Interviewer: How does a nanobody grip a surface where greasy side chains lie among acids, amides and an arginine? That is the problem at this site, which spans helices, loops and a strand of a bacterial ABM domain-containing protein.

The target sequence is: MSGQQVTVTARLKVKQGLEDRLREEFEPVIALTRSEDGCINYDLHQSIEDPSLFLLHENWASQAILDLHLQQPYIRALGAKAEEFLVEPPEVKLWQQIVNN

The starting nanobody is: QVQLVETGGGLVQPGGSLKLSCAASGSISSFLIMGWYRQAPGKQRELVATMSSGGTIYSEDSVKGRFTISRDNAKNTVYLQMNSLKPEDTAVYYCNAFNLASLFPEYWGQGTQVTVSS

Computed backbone of the complex, before any changes:
């Protein structure tokens, strides 16, 4: 029953020349996602060394909240289009922060 | 190779009940999200209800209180109990599944027809 925070990293490799398409697709998704209850952050990054490589860094108040986010129609719609601009499926990993007091 | 197989559709009178079942088989051992969509003739496919492996449910307002989603993670099976059926519920119902590690491809079943009429 833990409401323990969950950190998510998602690595996105964009098809050459479609970097702006990825930014355009994520712009509304970022705004909607940040407004969801329990979204702590949702930040998109571009690699300094490889402009076709992007990272989403996210924190969610709990696993149940992350699960609810992944079921949102606008997330599902983004996922359905992803093959058009990504070279491969996103690499998604879940983490729990190690808290040192 | 992943396959989703729906069962439980049919013809039913208004006010009746049906239970849909969808079993996933193949090379993937579990799915984070499984659920149901439907498509009526001439309309776009719409979400009905989905459920995470941890039990978190998302459902459309028009079916809340009438439809109940459940799943058996050990069998990779999702169910949709449909009560108080209305003619507006007539559609092909599709099973859907995906896991977190790969947001595509999503997997879809072939669909099962539900018809609500006198």
């Amino acid at each position: 029953m833990s409401g323990q925070q969950v950190t998510v990293t998602a690595r996105l490799k964009v098809k050459q020349g479609l970097e702006d398409r990825l930014r355009e697709e994520f712009e509304p998704v970022i705004a909607l996602t940040r407004s969801e209850d329990g979204c702590i952050n949702y930040d998109l990054h571009q690699s300094i060394e490889d402009p076709s490589l992007f990272l989403l860094h996210e924190n969610w108040a709990s696993q149940a909240i992350l699960d609810l986010h992944l079921q949102q129609p606008y997330i599902r719609a983004l996922g359905a289009k992803a093959e058009e601009f990504l070279v491969e499926p996103p690499e998604v990993k879940l983490w729990q922060q190690i808290v040192n007091n | 190779q992943v396959q989703l197989v729906e069962t439980g559709g049919g013809l039913v009178q208004p006010g009746g009940s049906l239970k849909l079942s969808c079993a996933a088989s193949g090379s993937i051992s579990s799915f984070l999200i499984m659920g149901w969509y439907r498509q009526a003739p001439g309309k776009q496919r719409e979400l009905v209800a989905t459920m995470s492996s941890g039990g978190t449910i998302y459902s459309e307002d028009s079916v809340k209180g009438r439809f109940t989603i459940s799943r058996d993670n050990a069998k990779n099976t999702v169910y949709l109990q449909m009560n108080s059926l209305k003619p507006e519920d007539t559609a092909v119902y599709y099973c859907n599944a995906f896991n977190l590690a790969s947001l595509f491809p999503e997997y879809w079943g072939q669909g099962t027809q539900v018809t609500v009429s006198s």

Designer: It has to cover nonpolar surface while giving buried polar groups a partner. Initially, the binder's CDR2 loop lies against target D67, L68 and Q71, while CDR3 reaches target R76, the region around P90, and strand residues V92 and L94. Numbering is sequential along each chain and follows no antibody scheme. All structures and binding outcomes here are computed predictions, not measurements. Each trial edits the best binder so far, the baseline.

Interviewer: Evaluate Y58→N: better binder, worse binder, or equivalent?

Designer: A worse binder, by prediction. In CDR2, Y58 rests against target L68, Q71 and P73, whereas asparagine only grazes Q71. Binder T56 gains a hydrogen bond to target D67, but binder M51 loses its backbone bond to target Q71, and binder L100 leaves the strand. A short polar side chain probably covers too little of this surface.

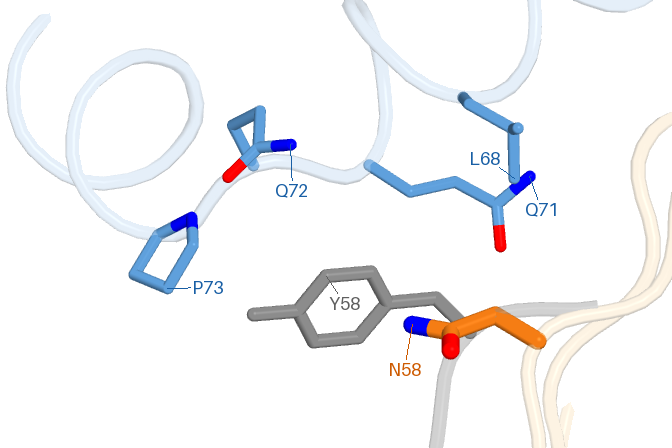
Y58→N beside target L68, Q71, Q72 and P73, with the old side chain gray, the new one orange and target residues blue. In every panel, a dashed line is a polar contact in that particular model; a bond that most other predictions lack is treated as absent in the text.

Interviewer: Estimate whether Y58→L/F98→W improves, impairs, or maintains binding.

Designer: It likely impairs binding, so the starting design remains the baseline. Leucine keeps target Q71 but gives up L68 and P73. In CDR3, tryptophan retains phenylalanine's contact with target R76 and adds G79. The lost coverage may outweigh that gain, but the two edits cannot be judged separately.

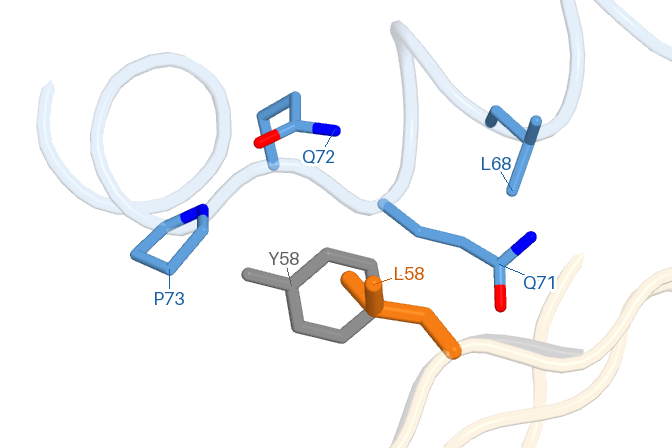
Y58→L beside target L68, Q71, Q72 and P73.

Interviewer: What happens to binding in the L100→K variant?

Designer: It is predicted to go up, and this becomes the baseline. The CDR3 leucine touches target L70, V92 and L94. Lysine keeps L70, forms a salt bridge with target D67 and hydrogen-bonds to Q63. Its hydrocarbon stem and charged tip seem suited to this boundary between greasy and acidic surface. Binder A101 also gains a backbone hydrogen bond with target V92, and binder T50 settles against target Q71.

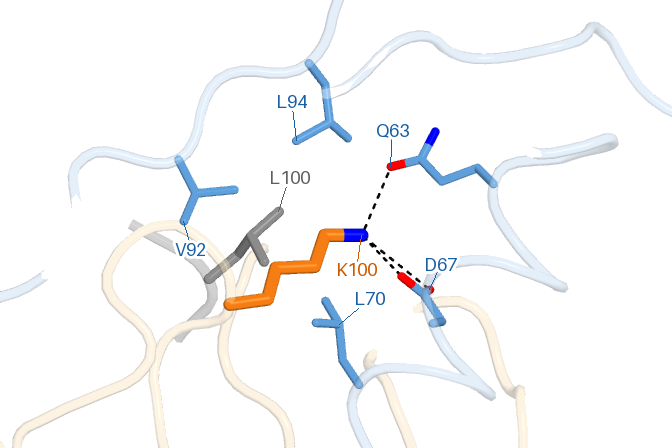
L100→K among target Q63, D67, L70, V92 and L94.

Interviewer: Can you tell me whether S52→Q damages the interface?

Designer: Yes, predicted binding suffers greatly. This CDR2 serine sits against target D67 and hydrogen-bonds to it. With glutamine, the binder cannot be placed reliably, so there are no new contacts to read. The longer side chain may simply not fit.

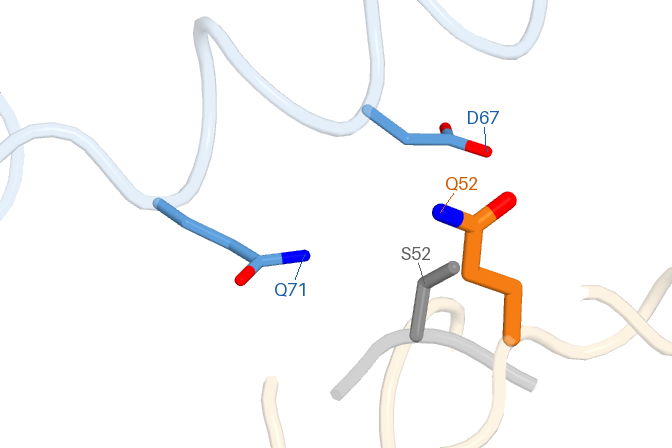
S52→Q near target D67 and Q71.

Interviewer: Is F104→E better, worse, or equivalent?

Designer: Far worse, as modelled. F104 in CDR3 lies across target A82, E83, E88, P89 and P90, and the glutamate variant finds no convincing bound arrangement. Plausibly it pays twice, losing a broad nonpolar face and bringing negative charge close to the target's glutamates.

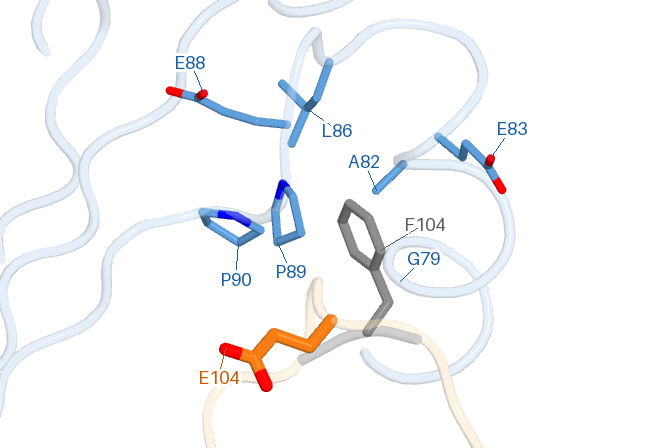
F104→E among target A82, E83, E88, P89 and P90.

Interviewer: Would you expect T56→Y to improve, impair, or maintain binding?

Designer: I would expect it to impair binding severely. T56 in CDR2 nestles against target D67 and L68, with a backbone hydrogen bond to Q71. The tyrosine variant has no dependable structure for the complex. My inference is that a large ring obstructs the loop's close approach to the helix.

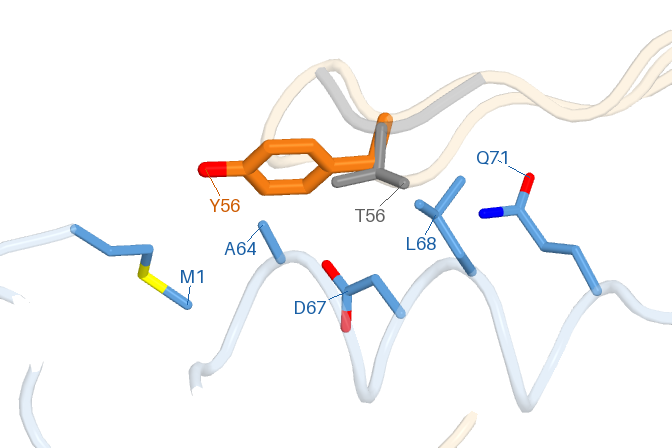
T56→Y near target A64, D67, L68 and Q71.

Interviewer: What happens to binding with Y58→R?

Designer: It likely goes down. In this baseline, the tyrosine covers target L68, Q71, Q72 and P73, while arginine keeps only Q71 and P73. Length alone seems insufficient, and the positive charge finds no salt bridge.

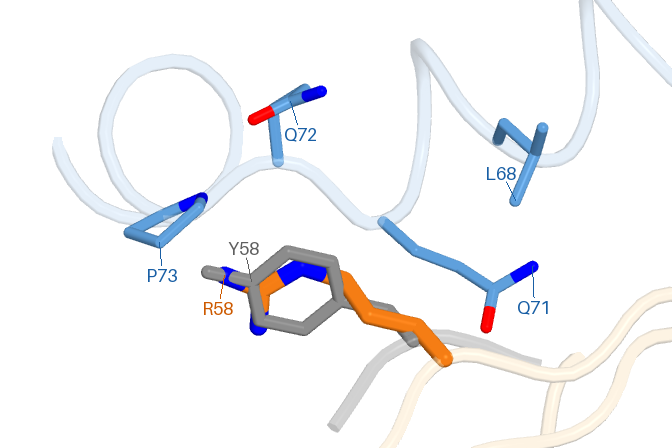
Y58→R beside target L68, Q71, Q72 and P73.

Interviewer: Does S52→D damage the interface?

Designer: Yes, computed binding falls steeply, and no trustworthy placement emerges. Serine can donate a hydrogen bond to target D67, whereas aspartate would face it with a like charge. Together with the glutamine result, this suggests that the position needs a very small, neutral donor.

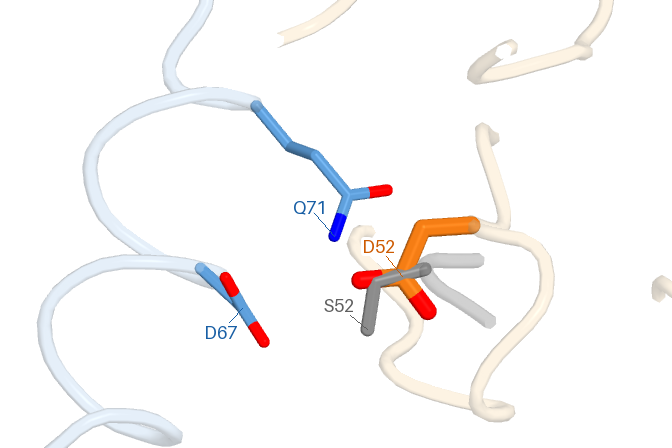
S52→D near target D67 and Q71.

Interviewer: Evaluate F104→H: better, worse, or equivalent?

Designer: A far worse binder in the prediction. Histidine merely brushes target P89 and P90, abandoning phenylalanine's contacts with A82, E83 and E88. Binder A101 loses its backbone bond to target V92, and binder T50 its packing against target Q71. A ring is apparently not enough if it is smaller and more polar.

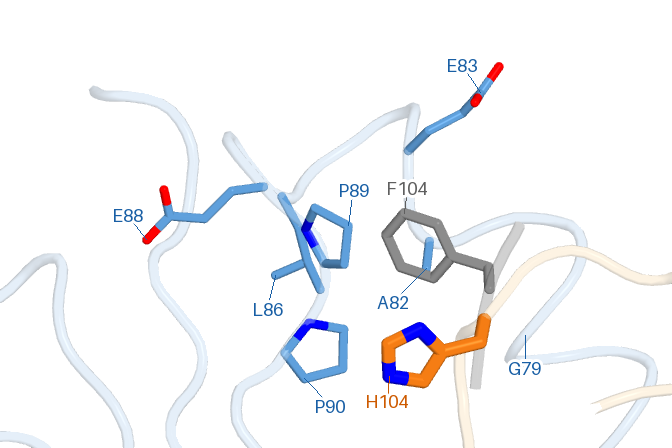
F104→H among target A82, E83, E88, P89 and P90.

Interviewer: Estimate whether I57→Y improves, impairs, or maintains binding.

Designer: It likely maintains binding, and the edit is not kept. Either residue at this CDR2 position makes only glancing contact with target L68 and Q71, so the extra bulk probably has little to act on. Neighbouring binder Y58 loses contact with target Q72, at no evident cost.

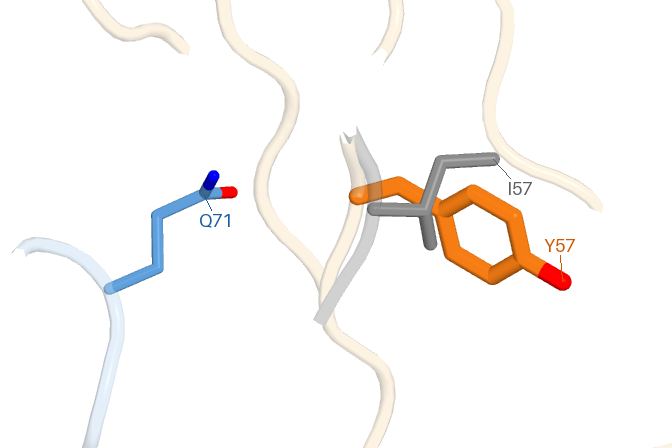
I57→Y near target Q71.

Interviewer: What happens in the Y58→K/F98→M variant?

Designer: Predicted binding drops sharply, with no reliable bound geometry. The pair removes the ring covering target L68, Q71, Q72 and P73, and the ring against target R76. Flexible chains may be poor substitutes for those flat surfaces, though neither edit can be blamed alone.

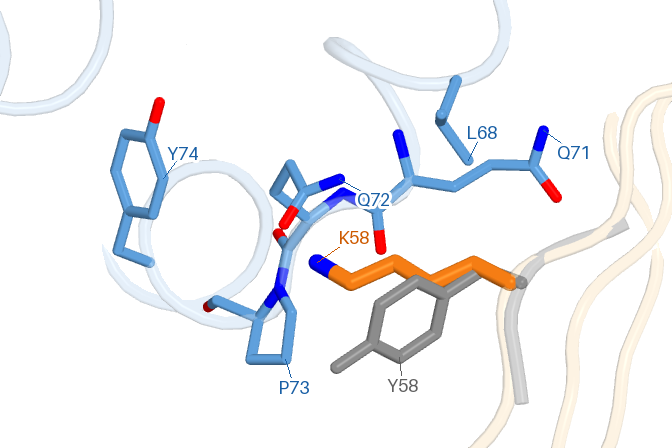
Y58→K, laid onto the earlier design's pose, beside target L68, Q71, Q72, P73 and Y74.

Interviewer: Would you say A101→L damages the interface?

Designer: No, it is predicted to benefit binding, and it joins K100 in the baseline. Alanine at this CDR3 position offers only its backbone hydrogen bond with target V92. Leucine preserves that bond and lays its side chain on target V92 and L94, probably burying the greasy strand surface that the binder's original L100 once touched.

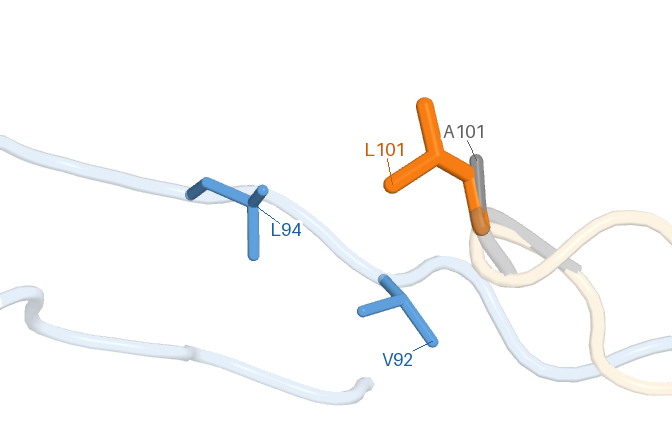
A101→L beside target V92 and L94.

Interviewer: Does F98→R make a better, worse, or equivalent binder?

Designer: A worse one, as computed. Phenylalanine lies against target R76, while arginine instead hydrogen-bonds to the backbone of target L70. Binder Y37, E106 and W108 close in on R76, but binder L47 and T50 lose their packing on target P73 and Q71, respectively. A positive charge near R76 may force a rearrangement that the new bond cannot repay.

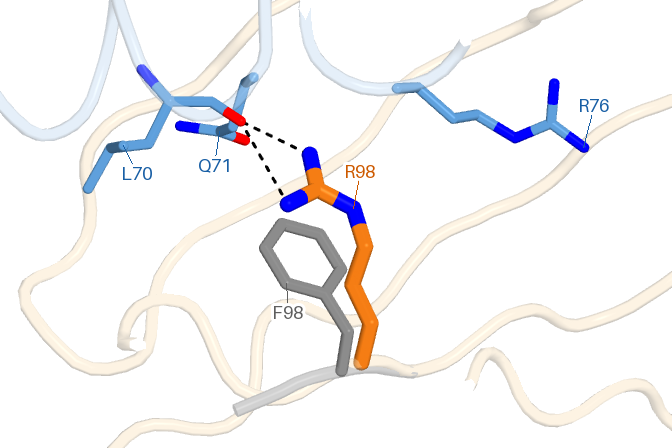
F98→R among target L70, Q71 and R76.

Interviewer: Should S52→D/L101→V improve, impair, or maintain binding?

Designer: It is expected to impair binding badly, leaving no credible model of the complex. The serine's bond to target D67 is removed, and the side chain covering target V92 and L94 is shortened. Since S52→D alone fares as poorly on the earlier baseline, it could explain the result, and valine's effect remains unknown.

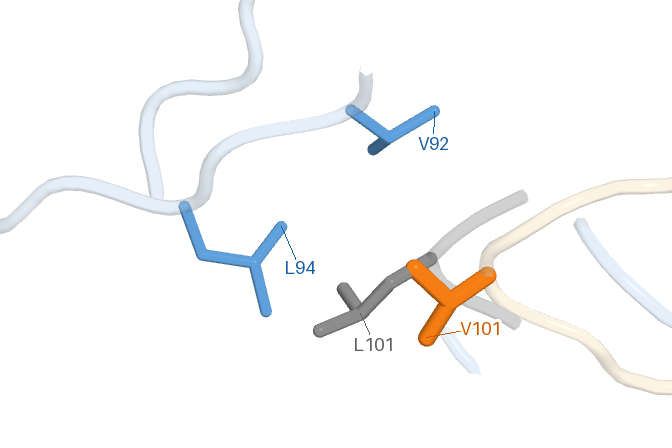
L101→V beside target V92 and L94.

Interviewer: What happens to binding with Y58→L/E106→D?

Designer: It goes up in the prediction, and both edits enter the baseline. Leucine gives up target P73 but holds L68, Q71 and Q72, adding a backbone hydrogen bond to Q71. In CDR3, aspartate keeps glutamate's salt bridge to target R76 on a shorter tether. Binder F98 now also touches target L70 and Q71, and binder K100 recovers its bond to target Q63, which the preceding baseline lacks.

The interface may be seating more snugly, but neither edit earns the credit alone. Y58→L also belongs to the losing pair with F98→W, where it covers less, so its surroundings seem to matter.

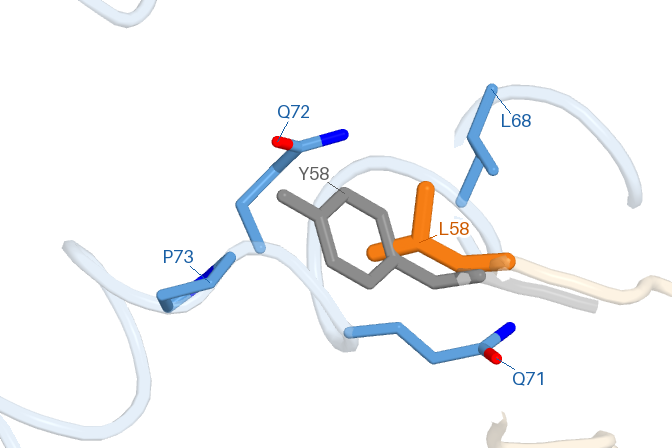
Y58→L beside target L68, Q71, Q72 and P73.

Interviewer: Can you tell me whether T50→I damages the interface?

Designer: Yes, binding likely suffers. T50 in CDR2 both touches target Q71 and hydrogen-bonds to it, and isoleucine keeps only the touch. Binder T56 also loses its backbone bond to Q71, while binder L58 and K100 lose packing on target L68 and D67, respectively. The hydroxyl probably helps align this region.

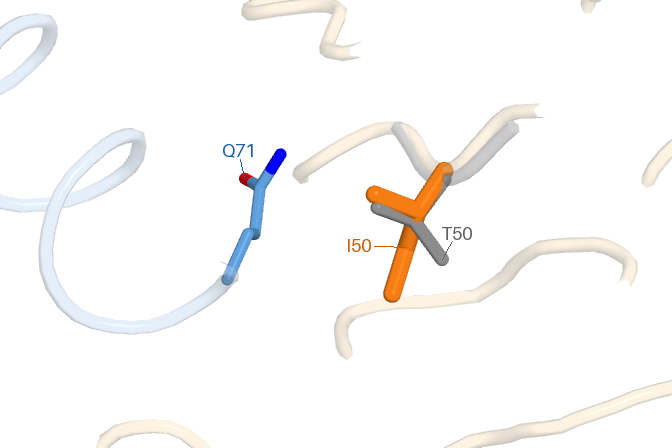
T50→I beside target Q71.

Interviewer: Evaluate I33→T/F104→S: better, worse, or equivalent?

Designer: Far worse by prediction, with no settled way of docking. I33 in CDR1 leans on target Q71, and F104 now spans target G79, A82, E83, L86, E88, P89 and P90. Both become smaller and more polar. The other edits at 104 make the lost phenylalanine a plausible cause, but I33→T is never tried alone.

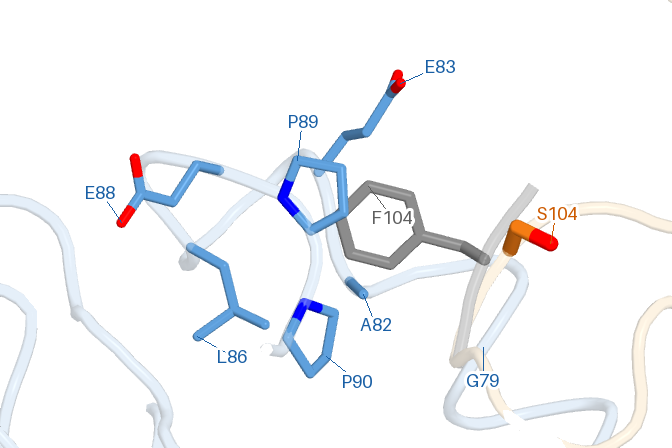
F104→S among target G79, A82, E83, L86, E88, P89 and P90.

Interviewer: Which design comes out best overall?

Designer: The one carrying Y58→L/L100→K/A101→L/E106→D. It is predicted to bind far better than the start, with a confidently modelled interface.

Its sequence is: QVQLVETGGGLVQPGGSLKLSCAASGSISSFLIMGWYRQAPGKQRELVATMSSGGTILSEDSVKGRFTISRDNAKNTVYLQMNSLKPEDTAVYYCNAFNKLSLFPDYWGQGTQVTVSS

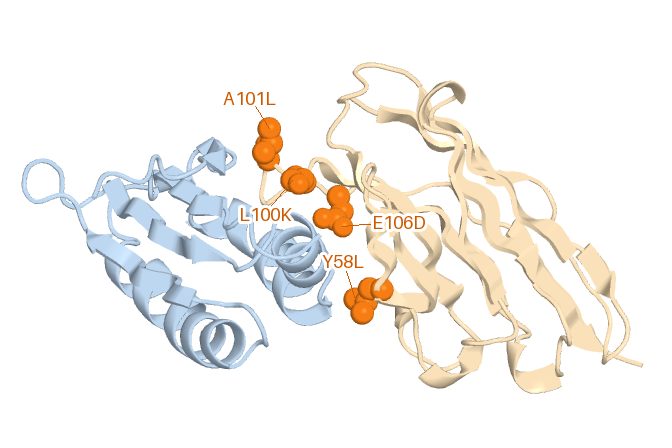
The whole final complex, with the target pale blue, the binder pale orange and side chains that differ from the start as orange spheres.

Interviewer: What does this target want from a binder?

Designer: The predictions favor small hydroxyl-bearing residues at binder positions 50, 52 and 56, close against the target helix carrying D67 and Q71. At binder 58 they favor an uncharged side chain that covers target L68 and Q71: tyrosine, or leucine in the company of binder D106.

In CDR3, they favor phenylalanine at 98 and an acid at 106 around target R76, lysine at 100 to pair with target D67, leucine at 101 over target V92 and L94, and phenylalanine at 104 across the patch around target P89 and P90.

They disfavor extra bulk at binder 52 or 56, an acid at 52, loss of the hydroxyl at 50, a short polar residue at 58, positive charge at 58 or 98, and polar replacements at 104.